# Mutating an antibody Fv against a Natranaeroarchaeum transcriptional regulator

The target is an HTH-domain transcriptional regulator from Natranaeroarchaeum.

Target sequence: MSQVGHHAPLPEGITSPRAKLVYLHIAVSGGASVQELEQTLRMSKLALFGVLDSLESAGFISQVDHRYTCKT

Starting Fv, numbered sequentially along VH and VL: VH: EVQLVESGGDLVKPGGSLKLSCAASGFTFSRYYMSWVRQTPDKRLEWVATINQDGDNKYYPDTVKGRFTISRDNAKNTLYLQMSSLKSEDTAMYYCTRVNLEPEIATGAMDYWGQGTSVTVSS VL: NIMMTQSPSSLAVSAGEKVTMNCKSSQSLFDSNIGRNRLAWYQQKPGQSPKLLIYWASTRYSGVPDRFTGSGSGTDFTLTISSVQTEDLAVYYCHQRISLDDETFGGGTKLEIK

The predicted pose of the binder on its target:
Amino acid sequence: MSQVGHHAPLPEGITSPRAKLVYLHIAVSGGASVQELEQTLRMSKLALFGVLDSLESAGFISQVDHRYTCKT
Amino acid sequence: EVQLVESGGDLVKPGGSLKLSCAASGFTFSRYYMSWVRQTPDKRLEWVATINQDGDNKYYPDTVKGRFTISRDNAKNTLYLQMSSLKSEDTAMYYCTRVNLEPEIATGAMDYWGQGTSVTVSS
Amino acid sequence: NIMMTQSPSSLAVSAGEKVTMNCKSSQSLFDSNIGRNRLAWYQQKPGQSPKLLIYWASTRYSGVPDRFTGSGSGTDFTLTISSVQTEDLAVYYCHQRISLDDETFGGGTKLEIK
């Protein structure tokens, strides 16, 4: 399981618990705005922007029309 | 083969404006973040701007924020940099770059660079 | 903004020698969300545009010879060329991208072949 990414929603390269949570929520919901993520996950905007920037910079998510979606 | 070809560099006076273009080919342009990076006469490299895939997010260092605007036309496979209020310190070779953020093989880096277009800001 | 300092500013070696050059950042480049250091190395040969050599601090880009090795973590990074070739004459730049709005290049290390 941990050796290869056999499961669709959680890539192996996402390592922190917060980053996993943010990614999984975006994947399951089919996309999310910052406001939706902030409300649902009860994370501060500062913490959330840091995680989103990490995920986007590494190519796991992208932002279109102020909504984040998973890159597949 | 991936190609990035910049154009529009010129000699301009301080306070002037100039628009650079970068023609992209050999890849699906709309899937990539794109950036402009400049090289000053002392050979230092300086990041200038980044734009996401559909152009709705744009990023700049403070040195050019408010004066430069990055944009793209995905139908024409073209990246742009609109420069205004030009200063002598904007004199540089301007490179168009592709940022690879593809899943699974993401480098997080500028994996292709054009040949550059020269901008000189001088009275 | 993160400051990037490269050393030495230049060096000259004979072909076949081992070369080490350093890059230091004013803040850690390790991103615990993705388990990677957000550092790249670029090579610029005379008269050419820069080319990507190393990304994520230690991963060679496609087509880069295995004599090029990136290492380091946090704030201290090293590019090593195990046996320098004449075609390696270039300026080498490190680059950080801690976020999409914070990117900085080092000042470069010029490698000359005696």

Every structure and binding outcome here is computed; nothing is measured.

## Mutant 1: VL I34L/G35S

VL I34L/G35S appears detrimental to predicted binding. VL I34 rests against target S54 and A58, whereas leucine turns to I14 and F60. VL S35 keeps the backbone hydrogen bond to target T15 and adds contact there, and new bonds form around target S62 and Q63. However, VH L101 leaves target S57, and VL S32 and R38 lose bonds to target T15 and D53. These losses may outweigh the gains.

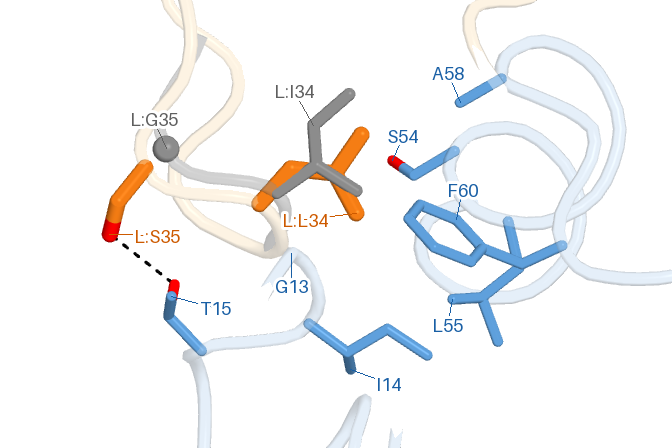
VL I34L/G35S near target I14, T15, S54, A58 and F60, with old side chains gray, new ones orange and target residues blue. In every panel, a dashed line is a polar contact in that particular model; the text follows the consensus of the predictions, so the two can differ.

## Mutant 2: VL N33Y/I98V

Once VL N33Y/I98V is in the sequence, predicted affinity is much lower, and no reliable pose emerges. VL N33 normally hydrogen-bonds to target T15, S16 and S54 and lies against A19, while VL I98 only grazes target D53. A bulky ring replacing the small amide is the likelier problem, though it is not tested alone.

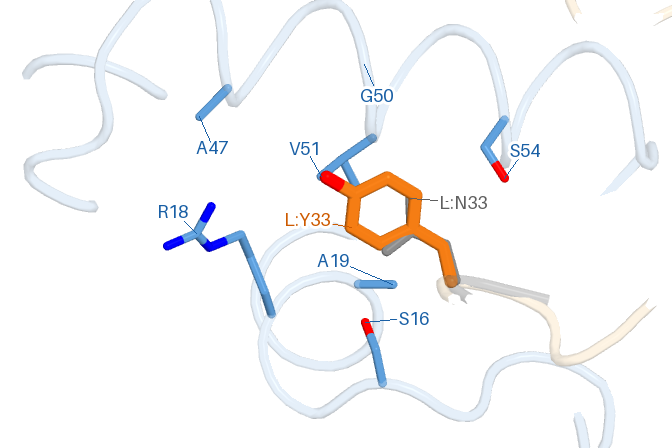
VL N33Y among target S16, A19, V51 and S54.

## Mutant 3: VH N52R, VL S32G/L100P

VH N52R with VL S32G/L100P vs. the running best: stronger predicted binding. VH position 52 exchanges a hydrogen bond to the target Q63 backbone for a salt bridge with E56. VL G32 retains the backbone bond to target T15. VL P100 touches target D53, giving up leucine's backbone bond there and its contact with E56, and VL R38 loses bonds to target D53 and S54. The new charge pair plausibly pays for these losses. All three mutations carry forward.

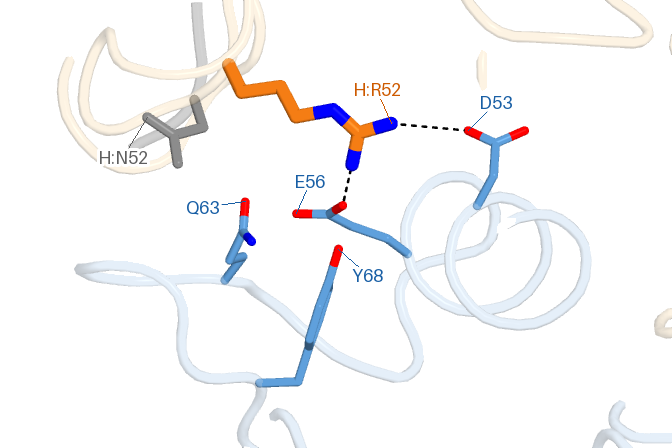
VH N52R with target D53, E56, Q63 and Y68.

## Mutant 4: VH G108H, VL D31H/G32V

The modelled affinity of VH G108H with VL D31H/G32V seems far below that of the running best. The complex cannot be placed with confidence. Histidines replace VL D31, which bonds to target S54, and VH G108, which lies just beside target S57. Valine enlarges the residue whose backbone binds target T15. Crowding or the lost aspartate could be responsible.

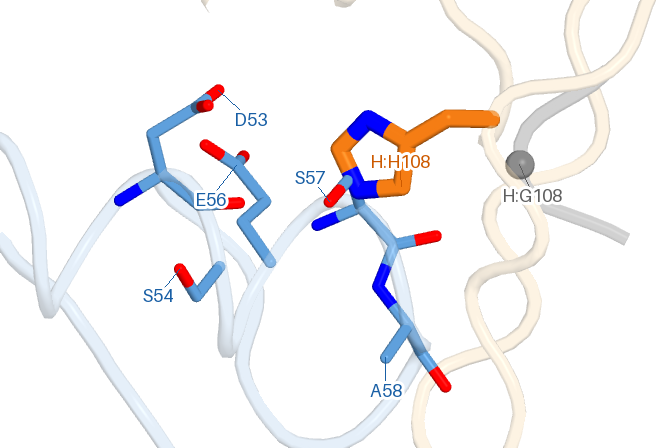
VH G108H laid onto the earlier pose, near target S54, S57 and A58.

## Mutant 5: VH Y32H/N100D/P103K, VL G35N

VH Y32H/N100D/P103K with VL G35N appears largely inconsequential for predicted binding. VH positions 32 and 100 make no lasting contact before or after. VH K103 only brushes target K71, where proline rested, while VL N35 hydrogen-bonds to and lies against target T15. Small gains and losses elsewhere may cancel. The running best stays.

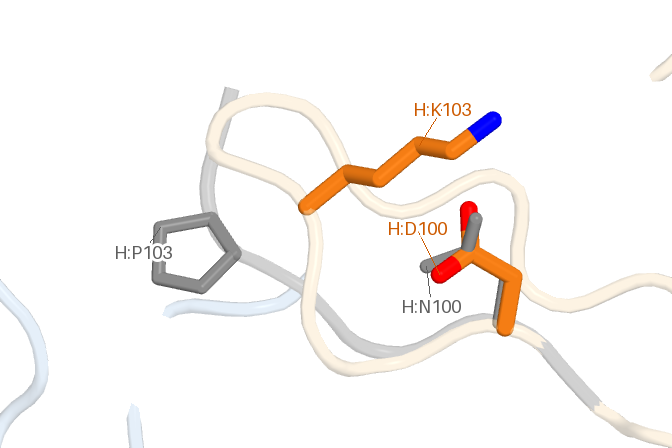
VH P103K/N100D, with the old binder laid onto the new pose and no target residue close enough to draw.

## Mutant 6: VH R52H/Q53Y, VL D31K

With VH R52H/Q53Y and VL D31K in place, expected affinity falls sharply, leaving no dependable pose. Histidine is shorter than VH R52 and mostly neutral, a poor substitute in the salt bridge to target E56. VL D31K reverses the charge of a hydrogen-bond partner of target S54, and VH Q53Y adds a ring where contact was marginal. Their effects cannot be separated.

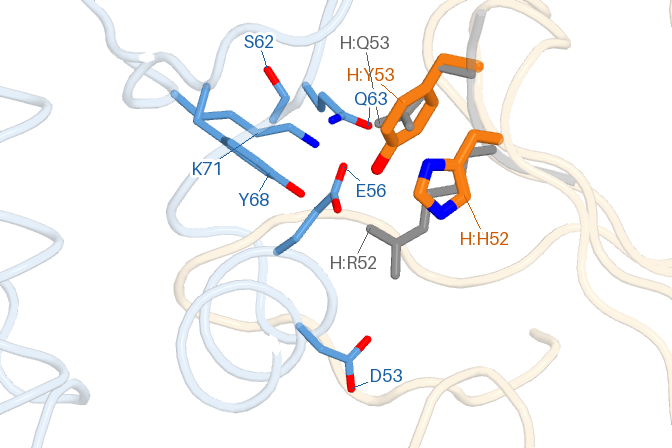
VH R52H/Q53Y laid onto the earlier pose, near target E56, S62 and Q63.

## Mutant 7: VH P103M, VL I34T/R38Y

VH P103M with VL I34T/R38Y vs. the running best: much weaker in prediction. The binding mode is unresolved. The replaced residues all touch the target: VH P103 at K71, VL I34 at S54 and A58, and VL R38 through a hydrogen bond to S57. Threonine offers less nonpolar surface than isoleucine, and tyrosine lacks arginine's charge and flexibility.

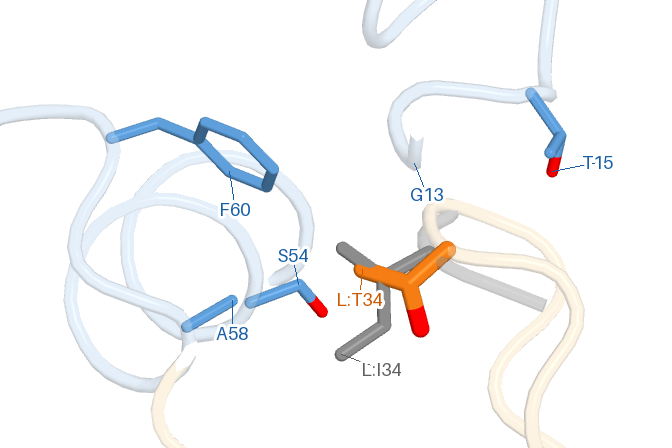
VL I34T near target T15, S54, A58 and F60.

## Mutant 8: VL G32Y/R38Y

The VL G32Y/R38Y variant's computed affinity is seemingly far lower than the running best's. VL Y32 preserves the backbone bond to target T15, but VL Y38 loses the bond to target S57 and merely skims A58. The pose shifts, pulling VH Y33 off target E56 and VH L101 off S57. This suggests that VL R38 helps position the Fv on the target helix.

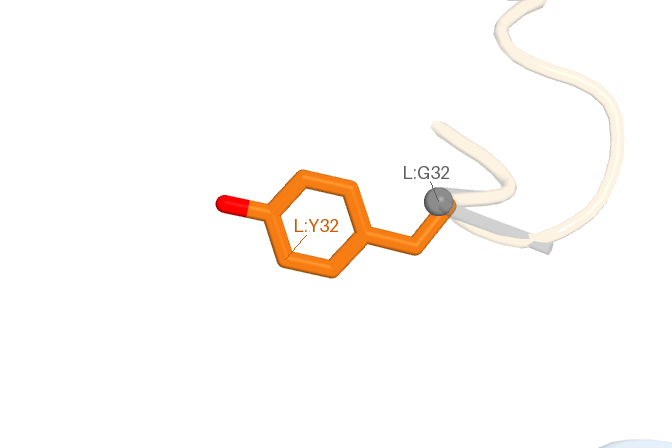
VL G32Y, with no target residue close enough to draw.

## Mutant 9: VH N100Y, VL G35Y/R38D

VH N100Y with VL G35Y/R38D appears strongly detrimental to predicted binding. VH position 100 remains out of contact, and VL Y35 leans on target T15 without glycine's backbone bond. VL D38 loses the bond to target S57, and its negative charge probably suits the neighbourhood of target D53 poorly. The Fv moves, and VH L101 and P103 release target K71.

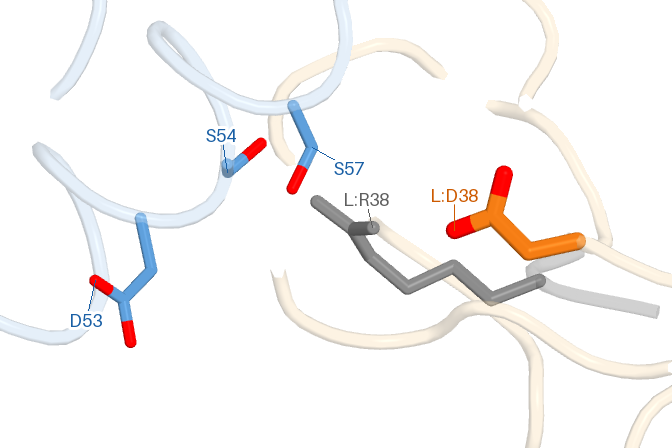
VL R38D with target D53, S54 and S57.

## Mutant 10: VH D54N/D56T/N57F, VL R38Q

Once VH D54N/D56T/N57F and VL R38Q are present, predicted affinity drops steeply, and the model settles on no trustworthy pose. The VH mutations remove acids near target D65, which might help, but also replace the residues bonding to target H66 and Q63. VL R38 is lost again, a feature shared with mutants 7 to 9, although it never changes alone.

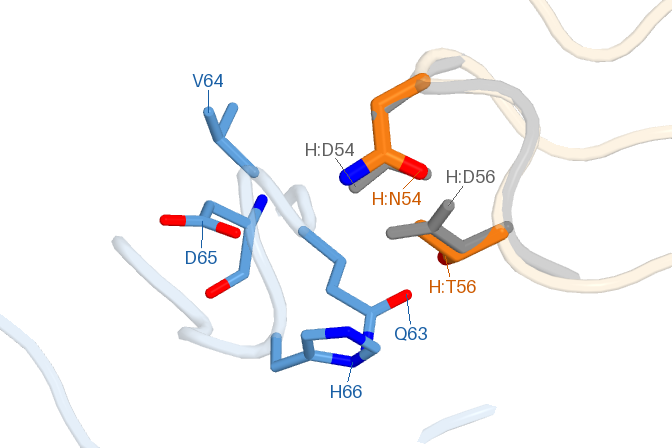
VH D54N/D56T laid onto the earlier pose, beside target Q63, V64, D65 and H66.

## Mutant 11: VH Y33F/D56E/P103K, VL I98L

VH Y33F/D56E/P103K with VL I98L vs. the running best: far weaker modelled binding. Lacking the hydroxyl, VH F33 cannot hydrogen-bond to target E56 and sits by G59 in a shifted pose. VH E56 leaves target H66 and forms a salt bridge with K71, VH K103 has no stable contact, and VL L98 grazes target S57. The bridge from VH R52 to target E56 also breaks, and the new pairings apparently cannot compensate.

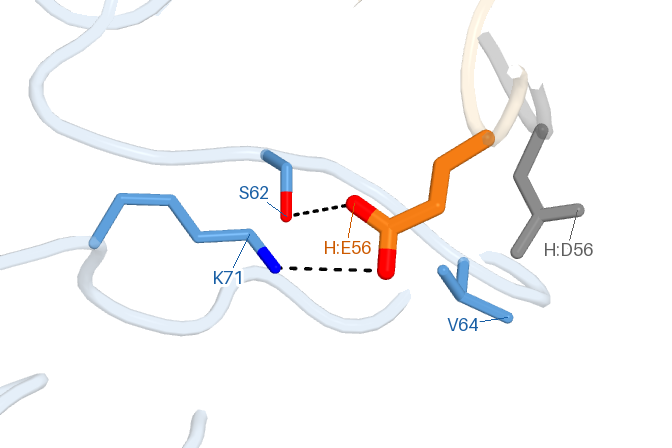
VH D56E with target S62, V64 and K71, the old binder laid onto the new pose.

## Mutant 12: VH Y33R, VL G35N

Compared with the running best, VH Y33R with VL G35N seems to have higher predicted affinity. Where tyrosine hydrogen-bonded to target E56, VH R33 forms salt bridges with both D53 and E56. VL N35 keeps the backbone bond to target T15 and adds close contact. Since VL G35N also occurs in the neutral mutant 5, arginine is the likelier contributor. Both carry forward.

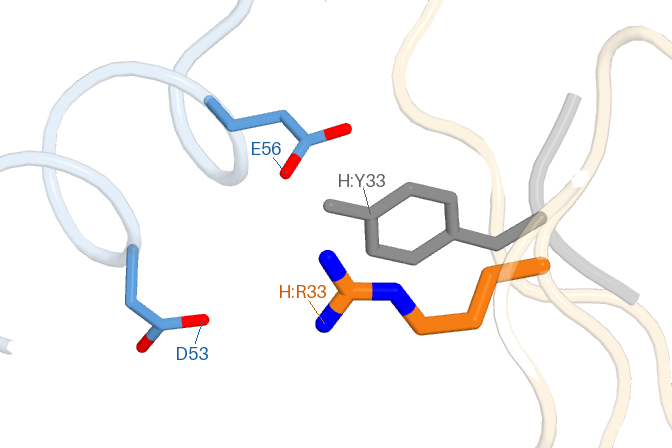
VH Y33R with target D53 and E56.

## Mutant 13: VH L101K/G108L, VL I34P/N35S

VH L101K/G108L with VL I34P/N35S appears highly detrimental to computed binding. No credible pose is found. The mutations replace VH L101, which covers target E56 and S57, and VL I34, which covers target S54, A58 and F60. Leucine at VH 108 may crowd target S57, and proline could distort the VL loop whose position 35 holds target T15.

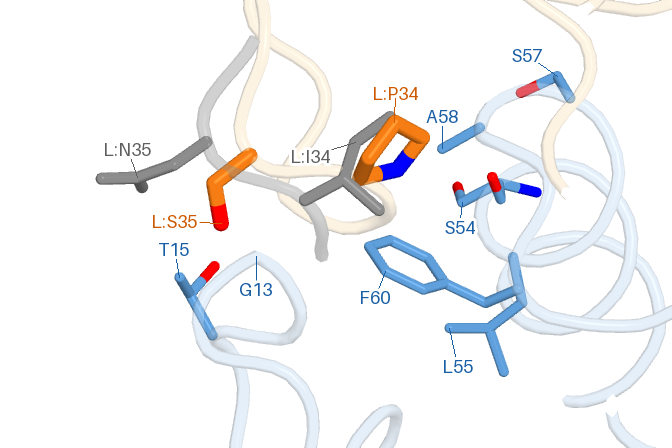
VL I34P/N35S laid onto the earlier pose, near target T15, S54, A58 and F60.

## Mutant 14: VH E104S, VL N33L/R97A

With VH E104S and VL N33L/R97A introduced, predicted affinity is much lower, and the pose is indeterminate. VH E104 has no persistent contact to lose. Leucine, however, cannot reproduce the side-chain hydrogen bonding of VL N33 around target S16 and S54, and alanine removes VL R97's salt bridge to target D53. Either loss could matter.

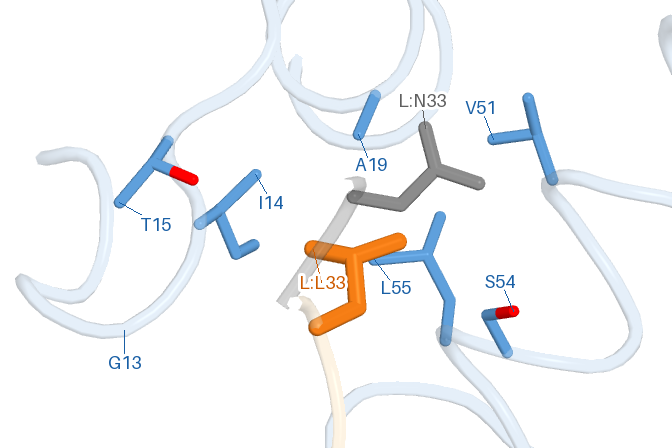
VL N33L among target T15, A19, V51 and S54.

## Mutant 15: VH D56T/E102S/P103K/G108S

VH D56T/E102S/P103K/G108S vs. the running best: stronger predicted binding. VH T56 stays against target H66 without aspartate's hydrogen bond, and removes a negative charge near D65. VH S102, like the glutamate, scarcely reaches target K71. VH K103 lies along target K71 and T72 and bonds to the T72 backbone, while VH S108 closes onto target S57. VL W56 loses target A58. Because VH P103K and D56T also occur in mutants that bring no improvement, the gain belongs to the combination, which is kept.

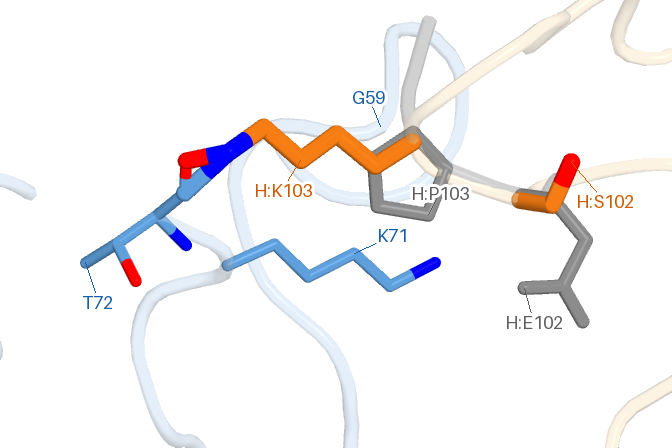
VH P103K/E102S near target G59, K71 and T72.

## The overall best design

Mutant 15 is the overall best, with a confidently modelled interface and far stronger predicted binding than the start. It carries VH Y33R/N52R/D56T/E102S/P103K/G108S and VL S32G/G35N/L100P.

Final sequence: VH: EVQLVESGGDLVKPGGSLKLSCAASGFTFSRYRMSWVRQTPDKRLEWVATIRQDGTNKYYPDTVKGRFTISRDNAKNTLYLQMSSLKSEDTAMYYCTRVNLSKEIATSAMDYWGQGTSVTVSS VL: NIMMTQSPSSLAVSAGEKVTMNCKSSQSLFDGNINRNRLAWYQQKPGQSPKLLIYWASTRYSGVPDRFTGSGSGTDFTLTISSVQTEDLAVYYCHQRISPDDETFGGGTKLEIK

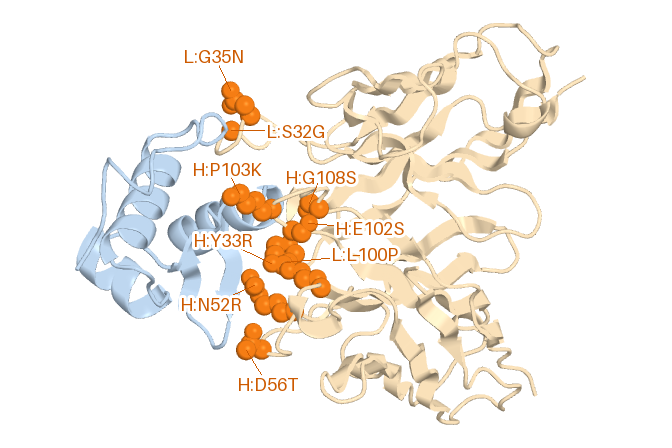
The final complex, target pale blue and binder pale orange, with side chains that differ from the start as orange spheres.

## What the predictions favor

The predictions favor arginines facing the acidic target helix: VH R33 and R52 at E56, and VL R38 and R97 at D53. Target T15, S16 and S54 suit compact hydrogen-bonding residues, supplied by VL D31, N33 and N35 and the backbone of VL G32. Nonpolar VL I34 and VH L101 cover the helix around target S54, S57 and A58, with room for a small serine at VH 108. At the edges, VH T56 and K103 fit target H66 and T72 in the final combination.

The predictions disfavor replacing VL R38 or N33, putting bulky residues at VH 108, and giving up charged or polar contact with target E56. Each of these lessons is an inference from mutations made in groups.